Scientist: The target is YcfA-like protein: MGSKYPVLTPEEIIKLLEKFGFEKVSQKGSHVKYKKIGNPSRIVIIPMHKEIAKGTFKSILEQASIKLDDFLAQL

The starting nanobody, numbered sequentially along its chain, is: QVQLVESGGGLVQAGGSLRLSCAASGRTSAINAVGWFRQAPGKEREFVAAIRLSGGSTYYADSVKGRFTISRDNAKNTVYLQMNSLKPEDTAVYYCAALLADADVSDDEWYQYWGQGTQVTVSS

Predicted structure:
Amino acid sequence: MGSKYPVLTPEEIIKLLEKFGFEKVSQKGSHVKYKKIGNPSRIVIIPMHKEIAKGTFKSILEQASIKLDDFLAQL
Amino acid sequence: QVQLVESGGGLVQAGGSLRLSCAASGRTSAINAVGWFRQAPGKEREFVAAIRLSGGSTYYADSVKGRFTISRDNAKNTVYLQMNSLKPEDTAVYYCAALLADADVSDDEWYQYWGQGTQVTVSS
């Protein structure tokens, strides 16, 4: 169940999120907000650091309601 | 997904106290912080207080410092807002909200899940 989280840049994560239908809606400071319209809509906040720590990556997937395996399958 | 339910609102005289509760359910392990916001009729929603669940750091708006205390009970997945020395200007609908990202706890734009709100009315 729990699987290894690769070290990805925020840009790599964003490109994958876009494949799942997320679009940028705002940016403030070092954080960007992505949204997938739905019922309910899903909101994901991505810190624009050089690399996304494992815990942050896990948090992004939880915000997006995307399973790690499904997300990585789009690489 | 996370569900939040507020309780504890009501009518109280100025100088009195109330304790609000925010019960969280669902994927609560994903929550970075829980915040309280309030909105009075005709006004913008404003930050009241927040607690980061890792480390327990607390944050307060200047208007409530020294009067309000935010705390948590990990065993119950519940965050509390103890409101003392209440004033008529504290009258508002109070919302709890969950922040899953590591972002500014005082900025309501970043909070992804919101409760339905509980009315607090402070009479003079």

Any effect on binding we discuss is a computed prediction, as is every structure, and none is measured.

Does Leu100Phe make this nanobody a weaker predicted binder?

Colleague: Yes, weaker. The binder's Leu100, in CDR3, rests against the target's helical Gln63 and hydrogen-bonds through its backbone to Ser59. The mutant has no reliable pose, so I can only infer that a rigid ring fits that helix less well.

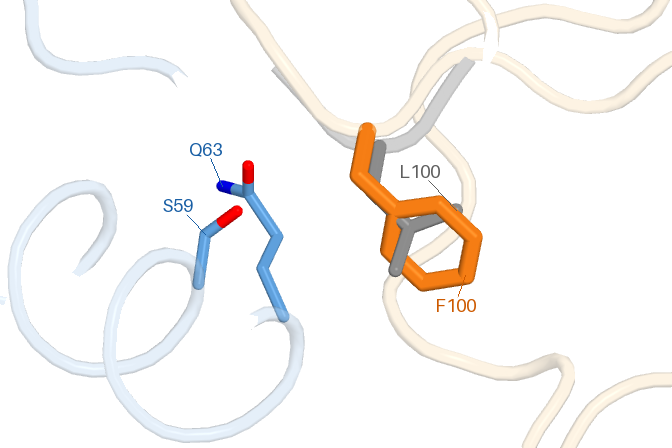
Leu100Phe overlaid on the earlier pose by target Ser59 and Gln63, with the old side chain gray, the new orange and target residues blue. In every panel, a dashed line is a polar contact in that particular model; some don't hold up in repeat predictions, and the text doesn't count them.

Scientist: Does Ala101Gly/Glu109Ile retain, exceed or fall short of the running best's predicted binding?

Colleague: It falls short. In CDR3, Ala101 touches the target's Ile45, while Glu109 hydrogen-bonds to target Ser26 and, through a backbone bond, Lys33. The mutant gives up a methyl group and a carboxylate, but its placement is uncertain and neither loss can be singled out.

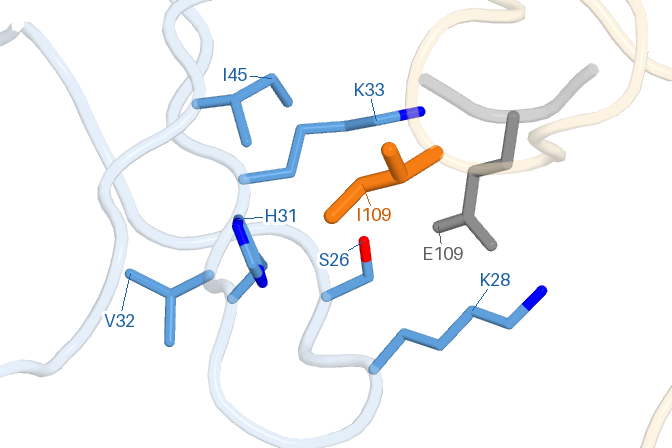
Glu109Ile with target Ser26, Lys28, His31, Lys33 and Ile45.

Scientist: Does Leu100Met give better predicted affinity than the running best?

Colleague: No, poorer, and without a dependable pose. Methionine is hydrophobic and close to leucine in size, so leucine's branched shape may matter against the target's Gln63.

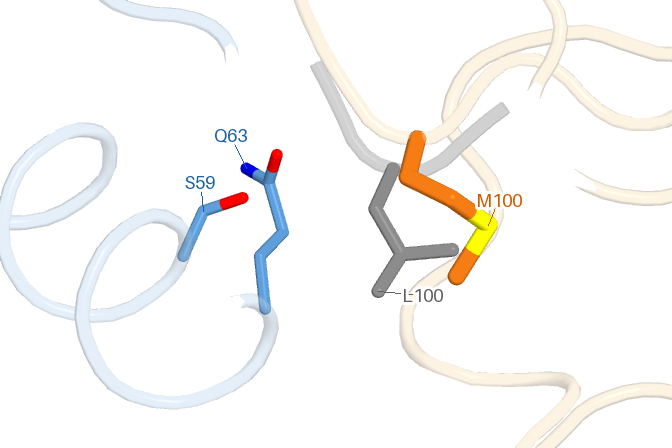
Leu100Met with target Ser59 and Gln63.

Scientist: Is Ala101Glu predicted to weaken binding?

Colleague: Yes. It puts a longer, charged side chain where alanine meets the target's hydrophobic Ile45. That is a plausible mismatch, though the mutant's position is too uncertain to confirm it.

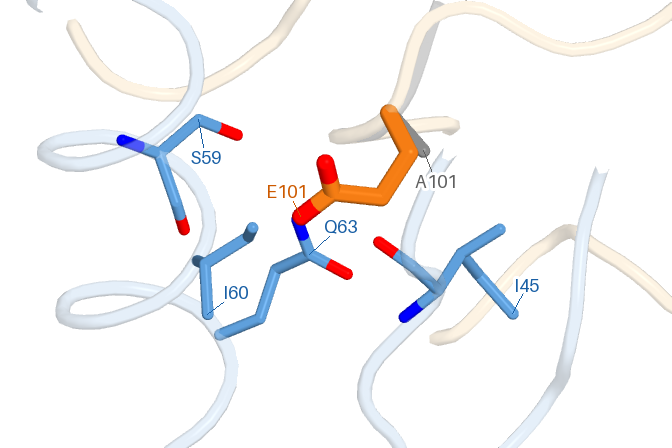
Ala101Glu overlaid on the earlier pose near target Ile45, Ser59, Ile60 and Gln63.

Scientist: How does Leu100Thr/Glu109Asp compare with the running best?

Colleague: Its predicted binding falls short. Threonine offers less hydrophobic surface to the target's Gln63, and aspartate has less reach toward Ser26 and Lys33. Either could matter, and no trustworthy pose emerges.

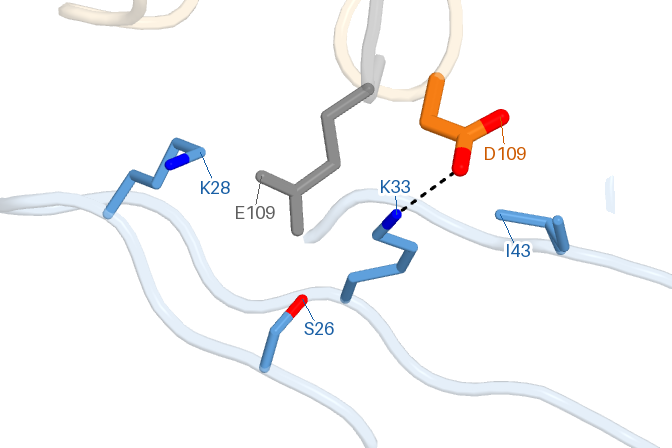
Glu109Asp with target Ser26, Lys28, Lys33 and Ile43.

Scientist: Does Leu100Gln/Trp110Ile improve the computed affinity?

Colleague: No, it is far poorer. The binder's Trp110, also in CDR3, spreads across Lys28, His31, Lys33 and Ile45 on the target's strands, a surface isoleucine is probably too small to cover. But Leu100 turns polar too, and the docking is unreliable, so I cannot apportion the loss.

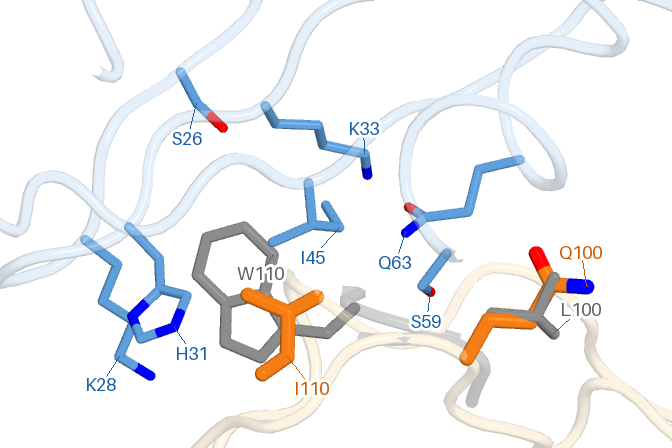
Trp110Ile and Leu100Gln with target Lys28, His31, Lys33, Ile45, Ser59 and Gln63.

Scientist: Would Ala101Val make a weaker binder in the model?

Colleague: Yes, and again the pose is unresolved. Valine is hydrophobic like the target's Ile45, but bulkier than alanine. Taken with the glutamate result, this suggests little spare room.

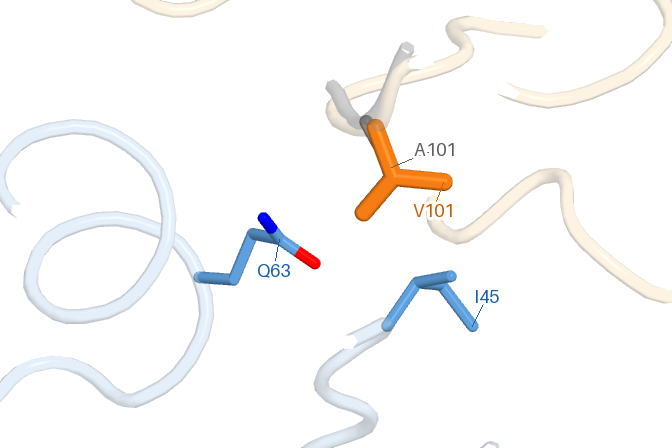
Ala101Val overlaid on the earlier pose by target Ile45 and Gln63.

Scientist: Does Asp107Tyr/Glu109Trp match, exceed or fall short of the running best?

Colleague: It exceeds it in predicted binding and becomes the running best. Trp109 keeps the hydrogen bonds to the target's Ser26 and Lys33 and lies across Gln27, Lys28, His31, Lys33 and Ile45. Also in CDR3, Asp107's salt bridge to target Lys28 goes, and Tyr107 finds no lasting partner. The binder also loses Ala101's contact with Ile45 and the backbone bonds from Leu100 to Ser59 and Asp102 to His31. Broader aromatic coverage may outweigh all that, but neither mutation is isolated.

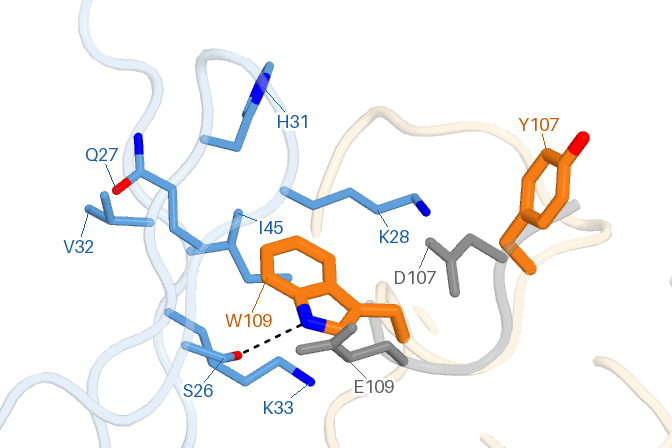
Glu109Trp and Asp107Tyr with target Ser26, Gln27, Lys28, His31, Lys33 and Ile45.

Scientist: Does Arg27Leu give better predicted affinity than that?

Colleague: Yes, better, so it is carried forward. The binder's Arg27, in CDR1, only grazes the target's Glu62 and Ser65, whereas leucine settles against Glu62. Glutamate has a nonpolar stem, and a snug fit there may be worth more than a loosely held opposite charge.

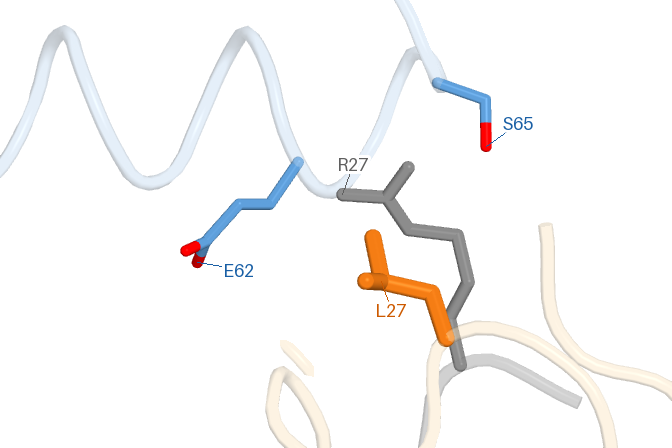
Arg27Leu with target Glu62 and Ser65.

Scientist: Is the Gln112His mutant expected to bind more weakly?

Colleague: Yes. Histidine at this CDR3 position keeps glutamine's contacts with the target's Ile43 and Gln63 and adds a hydrogen bond to Gln63. However, the binder's Leu27 and Ala30 leave Glu62, and Trp110 leaves Lys28. The ring may shift the whole binder, costing more than the bond gains.

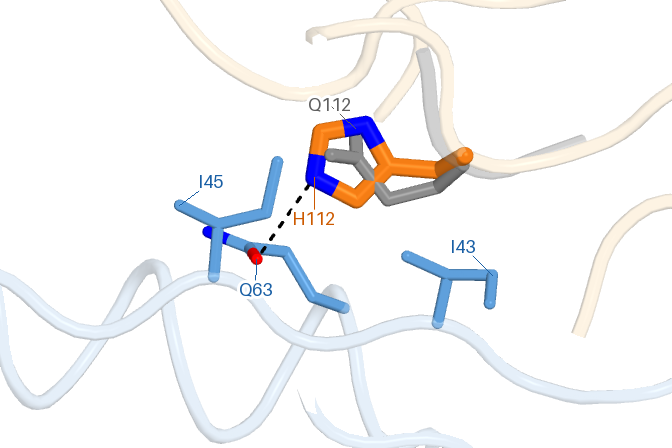
Gln112His with target Ile43, Ile45 and Gln63.

Scientist: Where does Ala103Val stand against the running best?

Colleague: Far short in predicted binding. Ala103, in CDR3, has no persistent contact, while valine reaches the target's His31, and the binder's Gln112 gains a hydrogen bond to Gln63. Yet Trp109 loses target Ile45, and Leu27 and Ala30 lose Glu62. Trp109 also lies against His31, so the two may crowd each other.

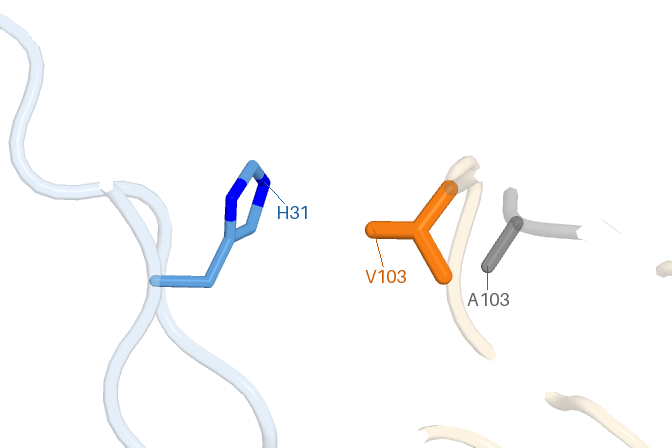
Ala103Val with target His31.

Scientist: Does Ala30Lys raise the predicted affinity?

Colleague: No, it is much poorer. Ala30, in CDR1, sits against the target's Glu62, which lysine only brushes despite its opposite charge. The binder's Leu27 loses Glu62 too, and Trp110 loses Lys28. Gln112 trades its packing against target Gln63 for Ile45 and gains hydrogen bonds to Gln63 and the Ile43 backbone. I infer that CDR1 needs a small residue here to stay close.

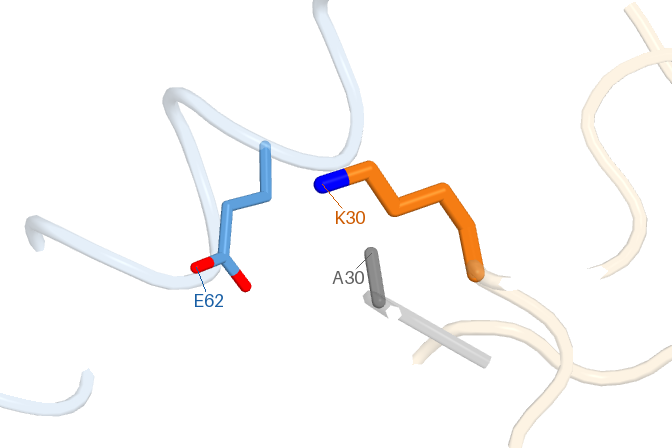
Ala30Lys with target Glu62.

Scientist: Does Leu100Arg weaken the modelled binding?

Colleague: Yes, greatly. A long, charged side chain replaces leucine against the target's Gln63, and no credible pose remains. Every replacement so far is consistent with a site that prefers leucine's size and shape.

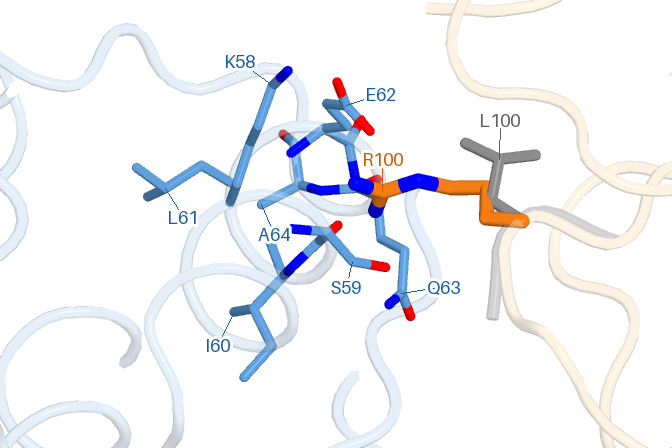
Leu100Arg overlaid on the earlier pose along target Lys58 to Ala64.

Scientist: Does Tyr113Asn retain, exceed or fall short of the running best's computed binding?

Colleague: It falls far short. Tyr113, in CDR3, leans on the target's Pro40 and hydrogen-bonds to the Gln63 backbone. Asparagine does neither, probably for lack of reach, and the binder's Ala30 loses Glu62. New interactions from binder Gln1 to Arg42 and Gln112 to the Ile43 backbone do not compensate.

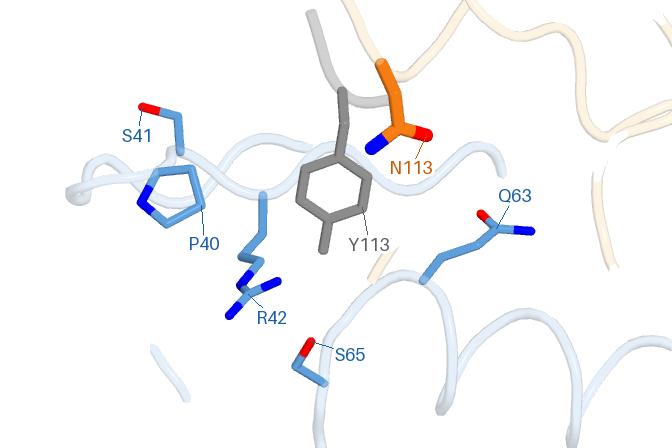
Tyr113Asn with target Pro40, Arg42, Gln63 and Ser65.

Scientist: Does Ser54Arg/Trp109Glu give better predicted affinity?

Colleague: Yes, and it becomes the running best. Position 54, in CDR2, has no stable target contact either way. The restored Glu109 keeps only the backbone bond to the target's Lys33, and the binder's Tyr113 loses Pro40 and Gln63. In exchange, Ala101 regains target Ile45, Tyr107 meets Lys28 and Trp110 meets Lys33. Removing the bulky ring may let its neighbours settle, though Arg54 could contribute in ways the contacts don't show.

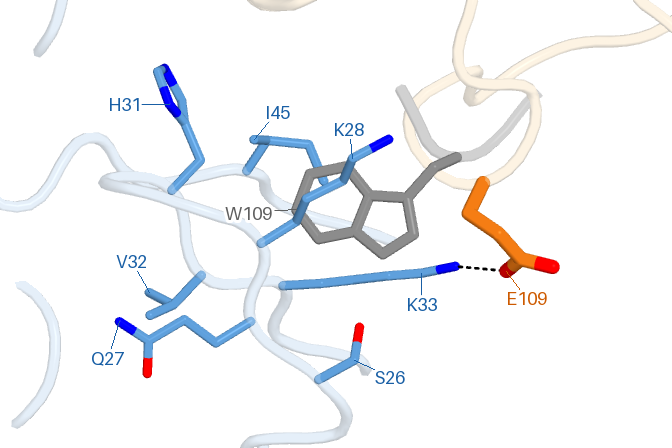
Trp109Glu with target Ser26, Gln27, Lys28, His31, Lys33 and Ile45.

Scientist: Is Asp104Tyr a weaker binder by prediction?

Colleague: Yes. Neither side chain at this CDR3 position holds a contact with the target, so the contacts don't explain the drop.

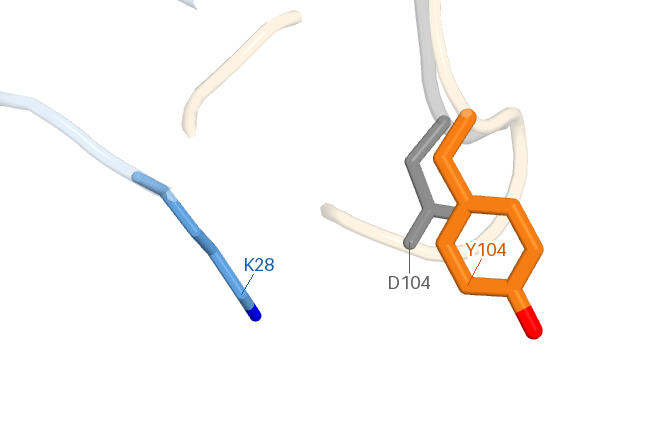
Asp104Tyr with target Lys28.

Scientist: How does Ala103Val compare on the current running best?

Colleague: It exceeds it in predicted binding and is kept. Alanine only skims the target's His31 and Ile45, while valine rests against His31, this time with no contacts lost elsewhere. The binder now has Glu109 and Arg54, and the absence of Trp109 plausibly leaves room for valine. The same mutation can help or hurt depending on its neighbours.

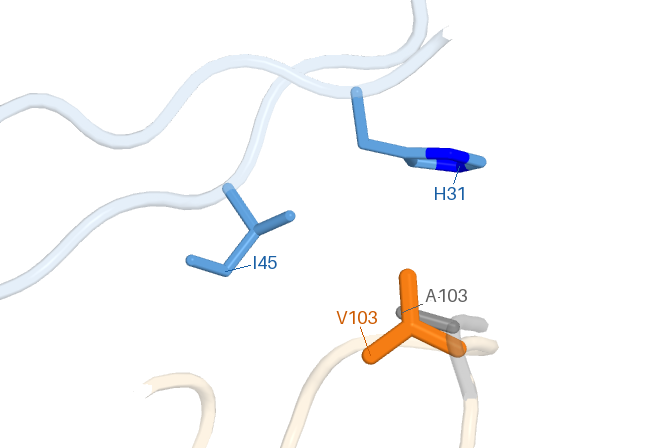
Ala103Val with target His31 and Ile45.

Scientist: Does Ala30Asn/Tyr107Glu improve on the running best's predicted affinity?

Colleague: No, it is far poorer. Asn30 still touches the target's Glu62, and Glu107 stays against Lys28 and adds a salt bridge. But the binder loses Leu100's backbone bond to Ser59 and a salt bridge that Glu109 now makes with Lys33. Either mutation could be responsible, and a new ion pair evidently guarantees nothing.

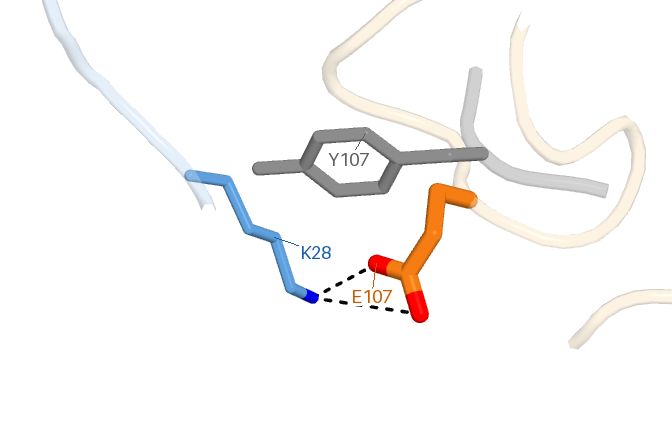
Tyr107Glu with target Lys28.

Scientist: Which design is best overall?

Colleague: The one carrying Arg27Leu/Ser54Arg/Ala103Val/Asp107Tyr. It has a confidently modelled interface and is predicted to bind far better than the start: QVQLVESGGGLVQAGGSLRLSCAASGLTSAINAVGWFRQAPGKEREFVAAIRLRGGSTYYADSVKGRFTISRDNAKNTVYLQMNSLKPEDTAVYYCAALLADVDVSYDEWYQYWGQGTQVTVSS

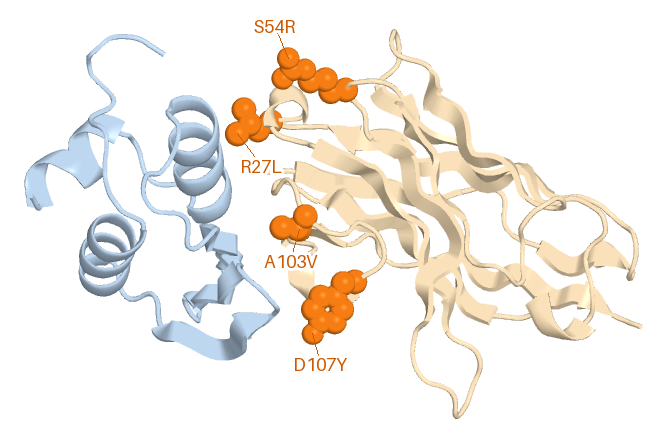
The final complex, with the target pale blue, the binder pale orange and side chains that differ from the start as orange spheres.

Scientist: What does this target want from a binder?

Colleague: The predictions favor a close fit to both its strands and its helix, mostly through CDR3. On the strands, they favor the binder's broad Trp110 across Lys28, His31, Lys33 and Ile45, with Tyr107 against Lys28 and Glu109 pairing with Lys33, although those positions only change in double mutants. Small Ala101 suits target Ile45, and Val103 suits His31 when there is room.

Along the helix, they favor the binder's Leu100 against Gln63, Gln112 hydrogen-bonding to Gln63 and the Ile43 backbone, and nonpolar Leu27 and Ala30 against Glu62. Tyr113 and Asp104 are also worth keeping, though neither holds a final contact.

They argue against replacing Leu100, enlarging Ala101 or Ala30, putting histidine at 112, or combining Val103 with Trp109. A new charge or hydrogen bond is a poor trade when it costs contacts elsewhere.